Mutating an antibody Fv against a tRNA intron endonuclease domain

The surface this antibody covers is one face of a helix, together with the neighboring loops and strands, where exposed hydrophobic side chains lie among charged ones. It belongs to a tRNA intron endonuclease catalytic domain-containing protein from Sulfolobaceae, and the sequence shown may be a single domain. Nothing was measured in the laboratory: all structures and binding effects are computational predictions.

Target sequence: MAENNDIDKFIVINDLKQRGKKGRISGKYIYLESGNRKYIIKTINENNKVNIREIEDFVSFSSKIDKESVIAIVDKYGDVSYYFLSEIKLNKKGE

Starting Fv sequence: VH: EVQLVESGGGLVQPGGSLRLSCAASGYTFTDYFIHWVRQAPGKGLEWIGGIFPEFGNKIFSPKFKGRFTISADTSKNTAYLQMNSLRAEDTAVYYCARDNYSLAFDYWGQGTLVTVSS VL: DIQMTQSPSSLSASVGDRVTITCRASSSDVNGLLHWYQQKPGKAPKLLIYSVDTLQSGVPSRFSGSRSGTDFTLTISSLQPEDFATYYCQQSDRLYTFGQGTKVEIK

Backbone model:
Amino acid sequence: MAENNDIDKFIVINDLKQRGKKGRISGKYIYLESGNRKYIIKTINENNKVNIREIEDFVSFSSKIDKESVIAIVDKYGDVSYYFLSEIKLNKKGE
Amino acid sequence: EVQLVESGGGLVQPGGSLRLSCAASGYTFTDYFIHWVRQAPGKGLEWIGGIFPEFGNKIFSPKFKGRFTISADTSKNTAYLQMNSLRAEDTAVYYCARDNYSLAFDYWGQGTLVTVSS
Amino acid sequence: DIQMTQSPSSLSASVGDRVTITCRASSSDVNGLLHWYQQKPGKAPKLLIYSVDTLQSGVPSRFSGSRSGTDFTLTISSLQPEDFATYYCQQSDRLYTFGQGTKVEIK
């Protein structure tokens, strides 16, 4: 039930901590500042189906608060993989 | 159990100012955008702007930028709409609404009437 | 700016009728964050459907939503007495924009 999502967020928080990062759970998402960048993290359990709409909702929400979008996938062993969905401009400014 | 209660509406003269309040309860205030939406008598719904209380991010309809400002007090679970330089066309019922994580307004207050008349 | 144009502006219908309301986006930038609200006189709007076709909790299954390109449709499969109200669409892909509303009246 809903407690499954809460457990996955705690797994991600612990994984971030082991990587020297301090995430904060707030509502549906995890928020993280690392370096000069600010991230919002959506947690997905590998065993769950994910509707593309959910990803679109997430990206739209994150853009309204100026955070970079990250997907954290929690596998059956509790390992976490991170995928950055934010639009990173790789434009060459000549500098 | 989620409740939003607007207050602060009333009669004001053209050119005046008024501050509306939206008191939230039944949920974690800092976890959701709060928006202001108005409806002139006999007219449709018009989005004004919103705020994400946790970080203070604000988004505004271009129509209202400059005359209206939005703020939130996380210690009081209250959002505010400050309206300046009011005109007759600002006469409306003003609602606050909570934005769900799919960017839809899932809970609304009952509204507060603002009448701008000389 | 994104404009949402609803049609019709009003309609008259009988209990049991199938009712369709269309909302057209001015731009293809509206990409699925399209929501529907019901409003009765003197009351705040109530969310019916969000993200095109997802029913809000507690909303009867006779309400459904669909999309074809930039046209979004709210359907009431069998109109009930409590469904006489004004309906609004709203997009949130680019800021937040409401349609002008469609009033459903008793015939």

Antibody residues are marked HC for the heavy chain and LC for the light chain, and numbering runs sequentially along each chain. Each mutant was made from, and compared with, the running best, which at first was the starting Fv.

Swapped into the running best, D to N at HC position 31 left predicted binding about the same. The aspartate, in CDR-H1, had hydrogen-bonded to target S26 and the backbone of target G27, and had also rested against that glycine. Asparagine kept only the S26 bond, suggesting that neither the charge nor the G27 contacts counted for much. The mutation was not kept.

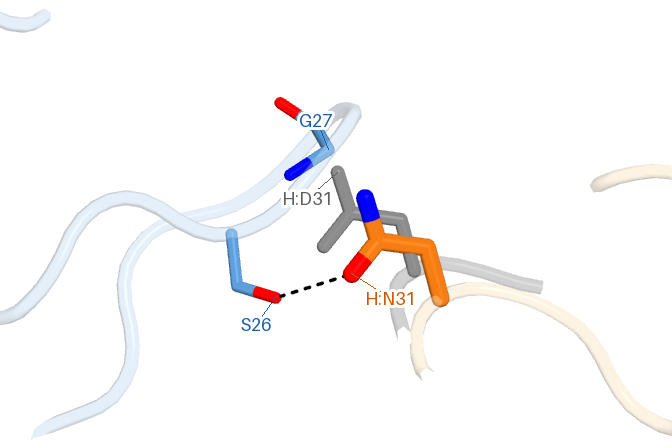
D to N at HC position 31 beside target S26 and G27, with the old side chain in gray, the new one in orange and target residues in blue. The close-ups each come from a single predicted structure, whose polar contacts are dashed; the text goes by what most predictions agree on, which may be fewer bonds.

There was reason to expect that F to L at HC position 33, combined with S to T at LC position 51, made binding much weaker. HC F33 had lain against target F61, K64 and I65, while LC S51 in CDR-L2 had touched target R53. The mutant could not be placed reliably on the target, and this pair alone could not show which mutation was responsible.

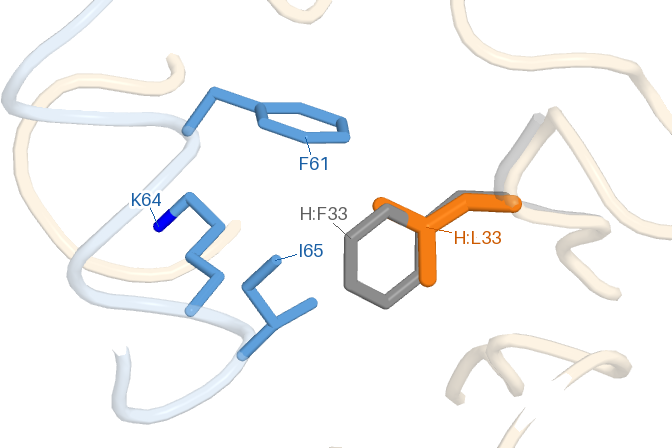
F to L at HC position 33, overlaid on the earlier design's pose, with target F61, K64 and I65.

The mutant with Y to D at LC position 96 showed poorer predicted binding. The CDR-L3 tyrosine had leaned on target K64. An acid might seem a natural partner for lysine, but no dependable pose emerged, so the broad ring may suit the lysine's hydrocarbon stem better than a short carboxylate does.

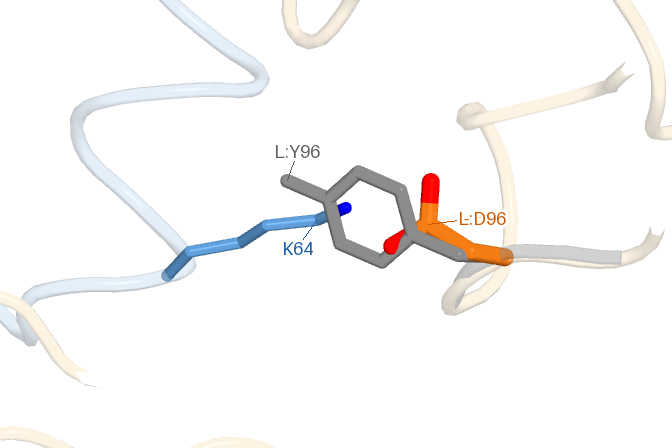
Y to D at LC position 96 near target K64.

Introducing Y to I at HC position 101 impaired modelled binding. This CDR-H3 tyrosine had spanned target K28, Y29 and F61. With isoleucine the binding pose was uncertain, which suggests that hydrophobicity could not replace the reach and flat face of the ring.

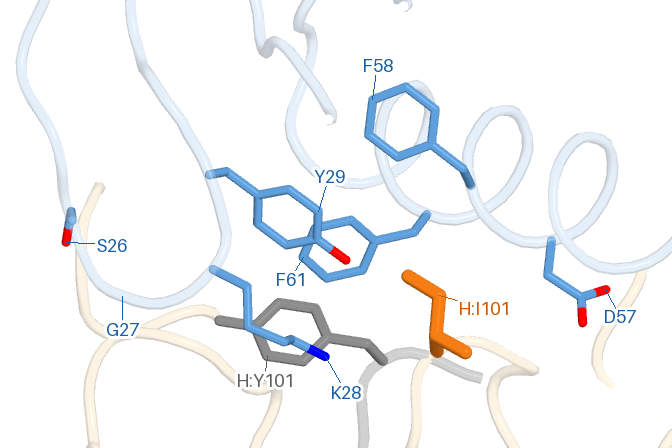
Y to I at HC position 101, with target residues including K28, Y29 and F61.

F to L at HC position 55 was expected to make binding neither stronger nor weaker. Leucine met target Y31 and K67 just as phenylalanine had, and HC F52 gained contact with target Y31. This CDR-H2 site apparently accepted a large nonpolar side chain without a ring, but the running best stayed as it was.

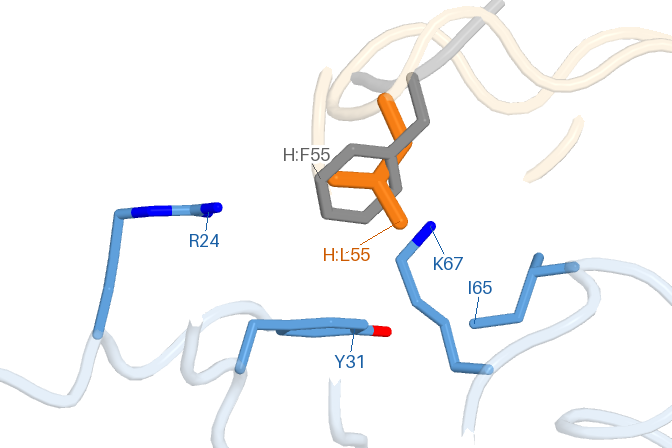
F to L at HC position 55 among target R24, Y31, I65 and K67.

The mutant carrying only F to L at HC position 33 showed poorer computed binding. Its pose was unreliable, and leucine probably could not cover target F61, K64 and I65 as the ring had. The loss was smaller than in the earlier pair, hinting that the LC mutation had added to the damage there.

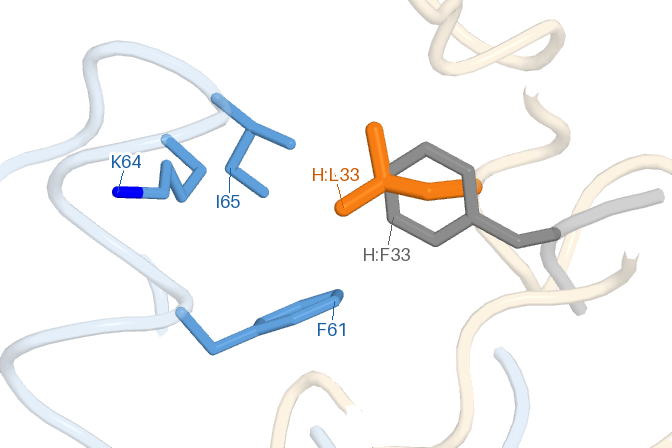
F to L at HC position 33 facing target F61, K64 and I65.

Placed in the running best, Y to D at HC position 101 weakened predicted binding. No trustworthy pose was found. Aspartate could in principle pair with target K28, but it offers little surface to target Y29 and F61, both of which the tyrosine had contacted.

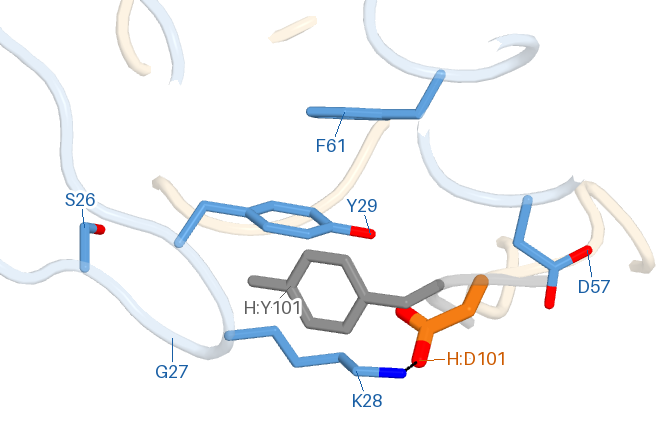
Y to D at HC position 101, with target residues including K28, Y29 and F61.

There was reason to expect weaker binding from L to W at HC position 103. The CDR-H3 leucine had sat against the target helix at S60, F61 and K64. The mutant's placement was unresolved, perhaps because the much larger indole did not fit that space.

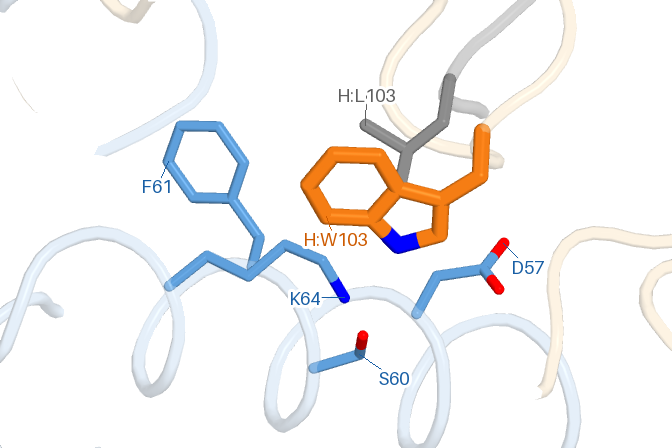
L to W at HC position 103 beside target D57, S60, F61 and K64.

The mutant with F to Y at HC position 33 showed poorer predicted binding. It kept the ring that had faced target F61, K64 and I65, yet had no convincing pose. With both leucine and tyrosine falling short, the site appeared to need a close fit, with little room for an added hydroxyl.

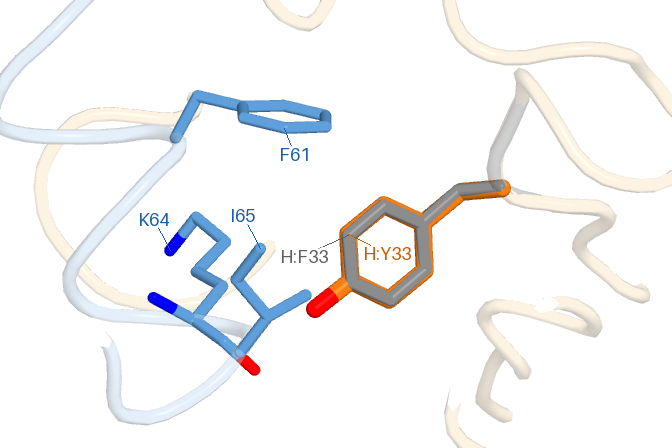
F to Y at HC position 33, overlaid on the earlier design's pose, with target F61, K64 and I65.

Swapped in together, N to A at LC position 31 and G to Y at LC position 32 boosted predicted binding. In CDR-L1, the asparagine had only grazed target E56, and the glycine had made no lasting contact. The alanine made none either, but the tyrosine lay along target R53, E56 and D57, hydrogen-bonding to the backbone of R53 and D57 and to the D57 side chain. Covering more of the helix is a plausible explanation, although neither mutation was tested alone. This mutant became the running best.

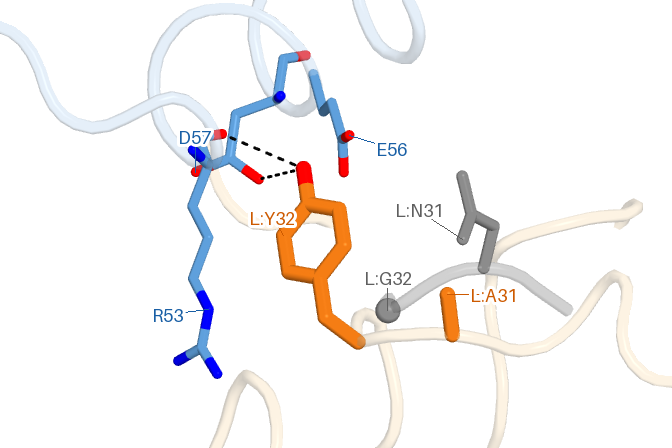
N to A at LC position 31 and G to Y at LC position 32, with target R53, E56 and D57.

F to S at HC position 55 was expected to make binding much weaker. The mutant could not be positioned with confidence. Unlike leucine, serine is small and polar, and it probably left bare the surface of target Y31 and K67 that phenylalanine had covered.

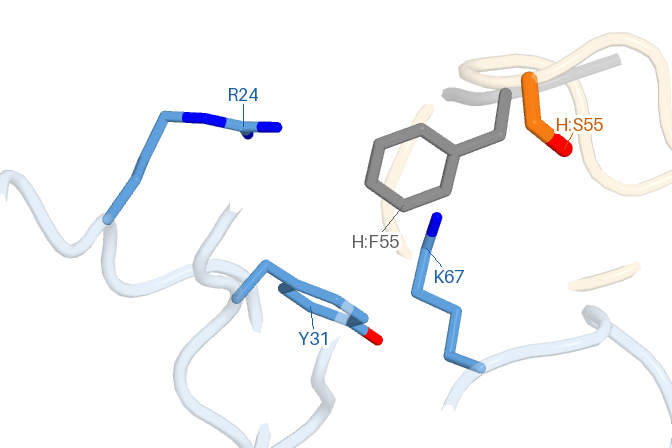
F to S at HC position 55, overlaid on the earlier design's pose, with target R24, Y31 and K67.

The mutant with N to D at HC position 57 showed better predicted binding. The CDR-H2 asparagine had touched target I65 and hydrogen-bonded to its backbone. Aspartate gave up that bond, stayed against I65 and formed a salt bridge with target K67. Elsewhere, HC F52 reached target Y31, HC I59 met target K64, and the LC S92 backbone hydrogen-bonded to that same lysine. Adding a complementary charge without adding bulk likely drove the gain, and this mutant became the running best.

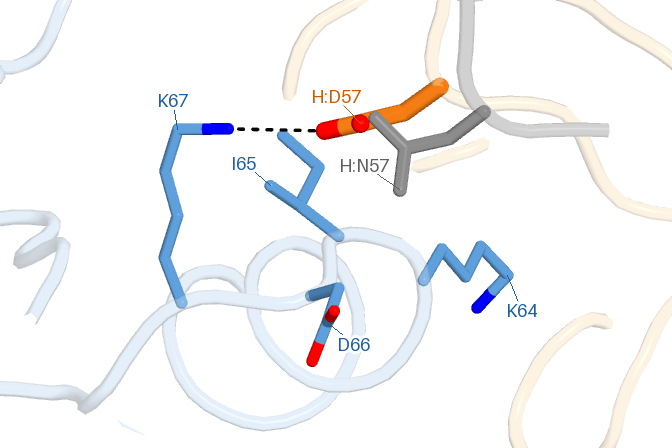
N to D at HC position 57 beside target K64, I65, D66 and K67.

Swapped into this new running best, F to S at HC position 55 severely impaired modelled binding. Where phenylalanine had covered target Y31 and K67, serine only brushed K67, and the salt bridge from HC D57 to that lysine disappeared. The large side chain may therefore also help hold the lysine in place for its acidic partner.

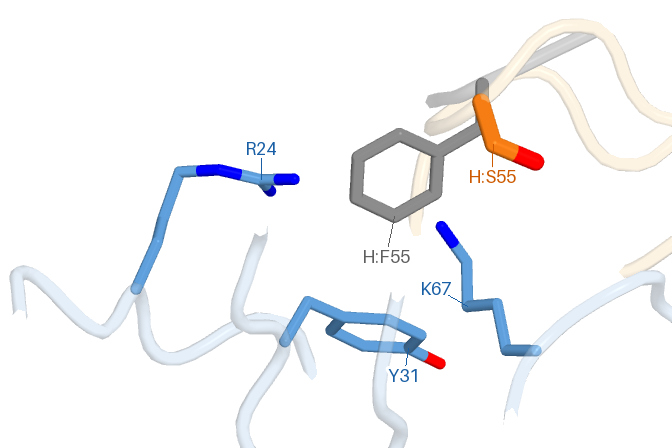
F to S at HC position 55 near target R24, Y31 and K67.

There was reason to expect that D to W at HC position 57 made binding far weaker. Tryptophan could not reproduce the salt bridge to target K67, and its bulk may have crowded target I65. No reliable pose was available to separate these explanations.

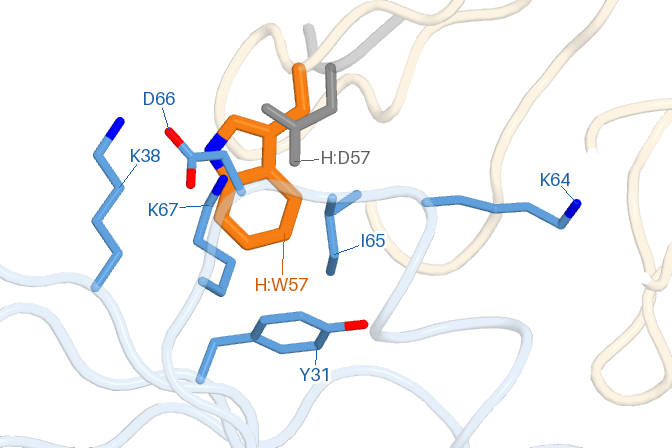
D to W at HC position 57, with target residues including K64, I65 and K67.

The mutant combining F to H at HC position 33 with F to L at HC position 55 showed much poorer predicted binding. Its pose was uncertain. Leucine at 55 had been tolerated earlier, so suspicion fell on the polar histidine facing target F61, K64 and I65, though it was never tested alone.

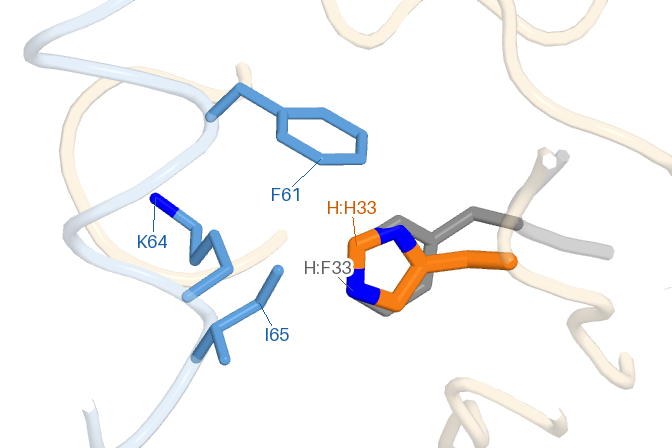
F to H at HC position 33 facing target F61, K64 and I65.

Introducing D to K at LC position 93 improved computed binding. The CDR-L3 aspartate had made only glancing contact with target S60. Lysine formed salt bridges with target E56 and E87, and LC L33 came to rest against E56. The longer, positive side chain evidently suited this acidic patch, and the mutant became the running best.

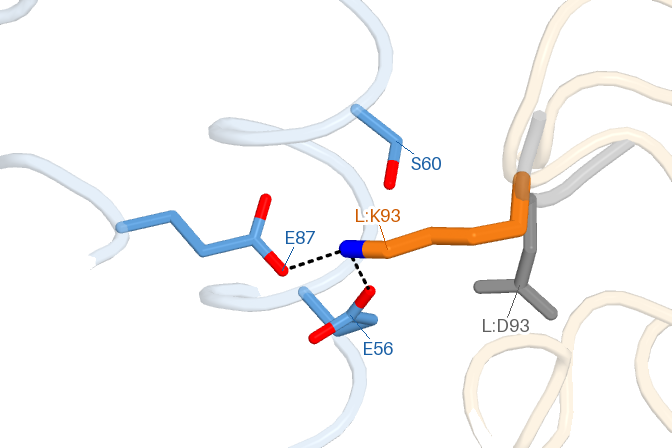
D to K at LC position 93 with target E56, S60 and E87.

Y to D at HC position 101, made in this background, was expected to weaken binding. Aspartate touched target K28 and formed a salt bridge with it, but the ring's contacts with target Y29 and F61 were gone. HC D31 also lost its hold on target S26 and G27, and LC D29 sat near the like-charged target E87. New contacts from HC L103 and the LC K93 backbone to target K64 apparently did not compensate, and the mutation was dropped.

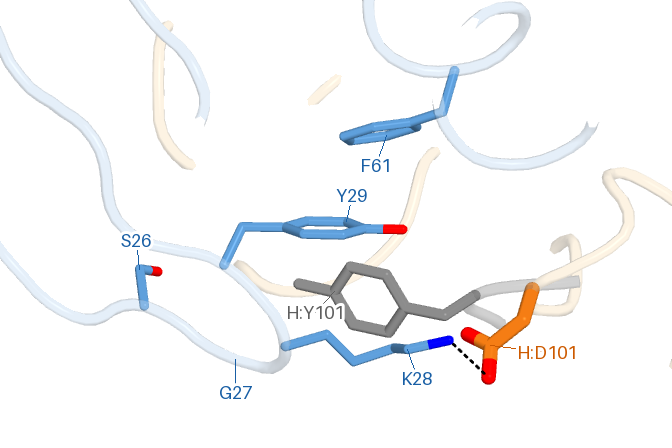
Y to D at HC position 101 among target S26, G27, K28, Y29 and F61.

The best design overall carried N to D at HC position 57, N to A at LC position 31, G to Y at LC position 32 and D to K at LC position 93. It was predicted to bind far better than the starting Fv, with a confidently modelled interface. In that model, LC Y32 still lay against target R53, but its earlier hydrogen bonds were absent.

Final Fv sequence: VH: EVQLVESGGGLVQPGGSLRLSCAASGYTFTDYFIHWVRQAPGKGLEWIGGIFPEFGDKIFSPKFKGRFTISADTSKNTAYLQMNSLRAEDTAVYYCARDNYSLAFDYWGQGTLVTVSS VL: DIQMTQSPSSLSASVGDRVTITCRASSSDVAYLLHWYQQKPGKAPKLLIYSVDTLQSGVPSRFSGSRSGTDFTLTISSLQPEDFATYYCQQSKRLYTFGQGTKVEIK

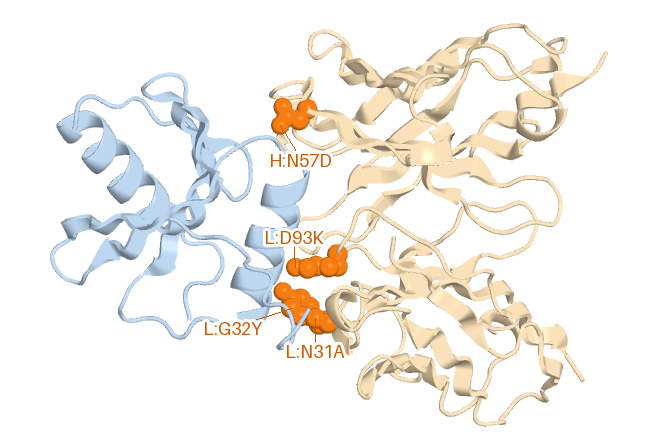
The whole final complex, with the target in pale blue, the binder in pale orange and side chains that differ from the start as orange spheres.

Against this target, the predictions favor a closely fitted nonpolar center around target F61, I65 and the stem of K64. That means phenylalanine at HC 33, leucine at HC 103, and tyrosine at HC 101 and LC 96. HC 55 needs a large hydrophobic side chain, such as phenylalanine or leucine, against target Y31 and K67. At the edges, they favor aspartate at HC 57 for target K67, lysine at LC 93 for target E56 and E87, and tyrosine at LC 32, alongside alanine at LC 31, near target R53. They argue against altering HC F33, placing tryptophan at HC 57 or 103, shrinking HC 55 to serine, or trading a well-seated tyrosine for an acid just because a lysine is nearby.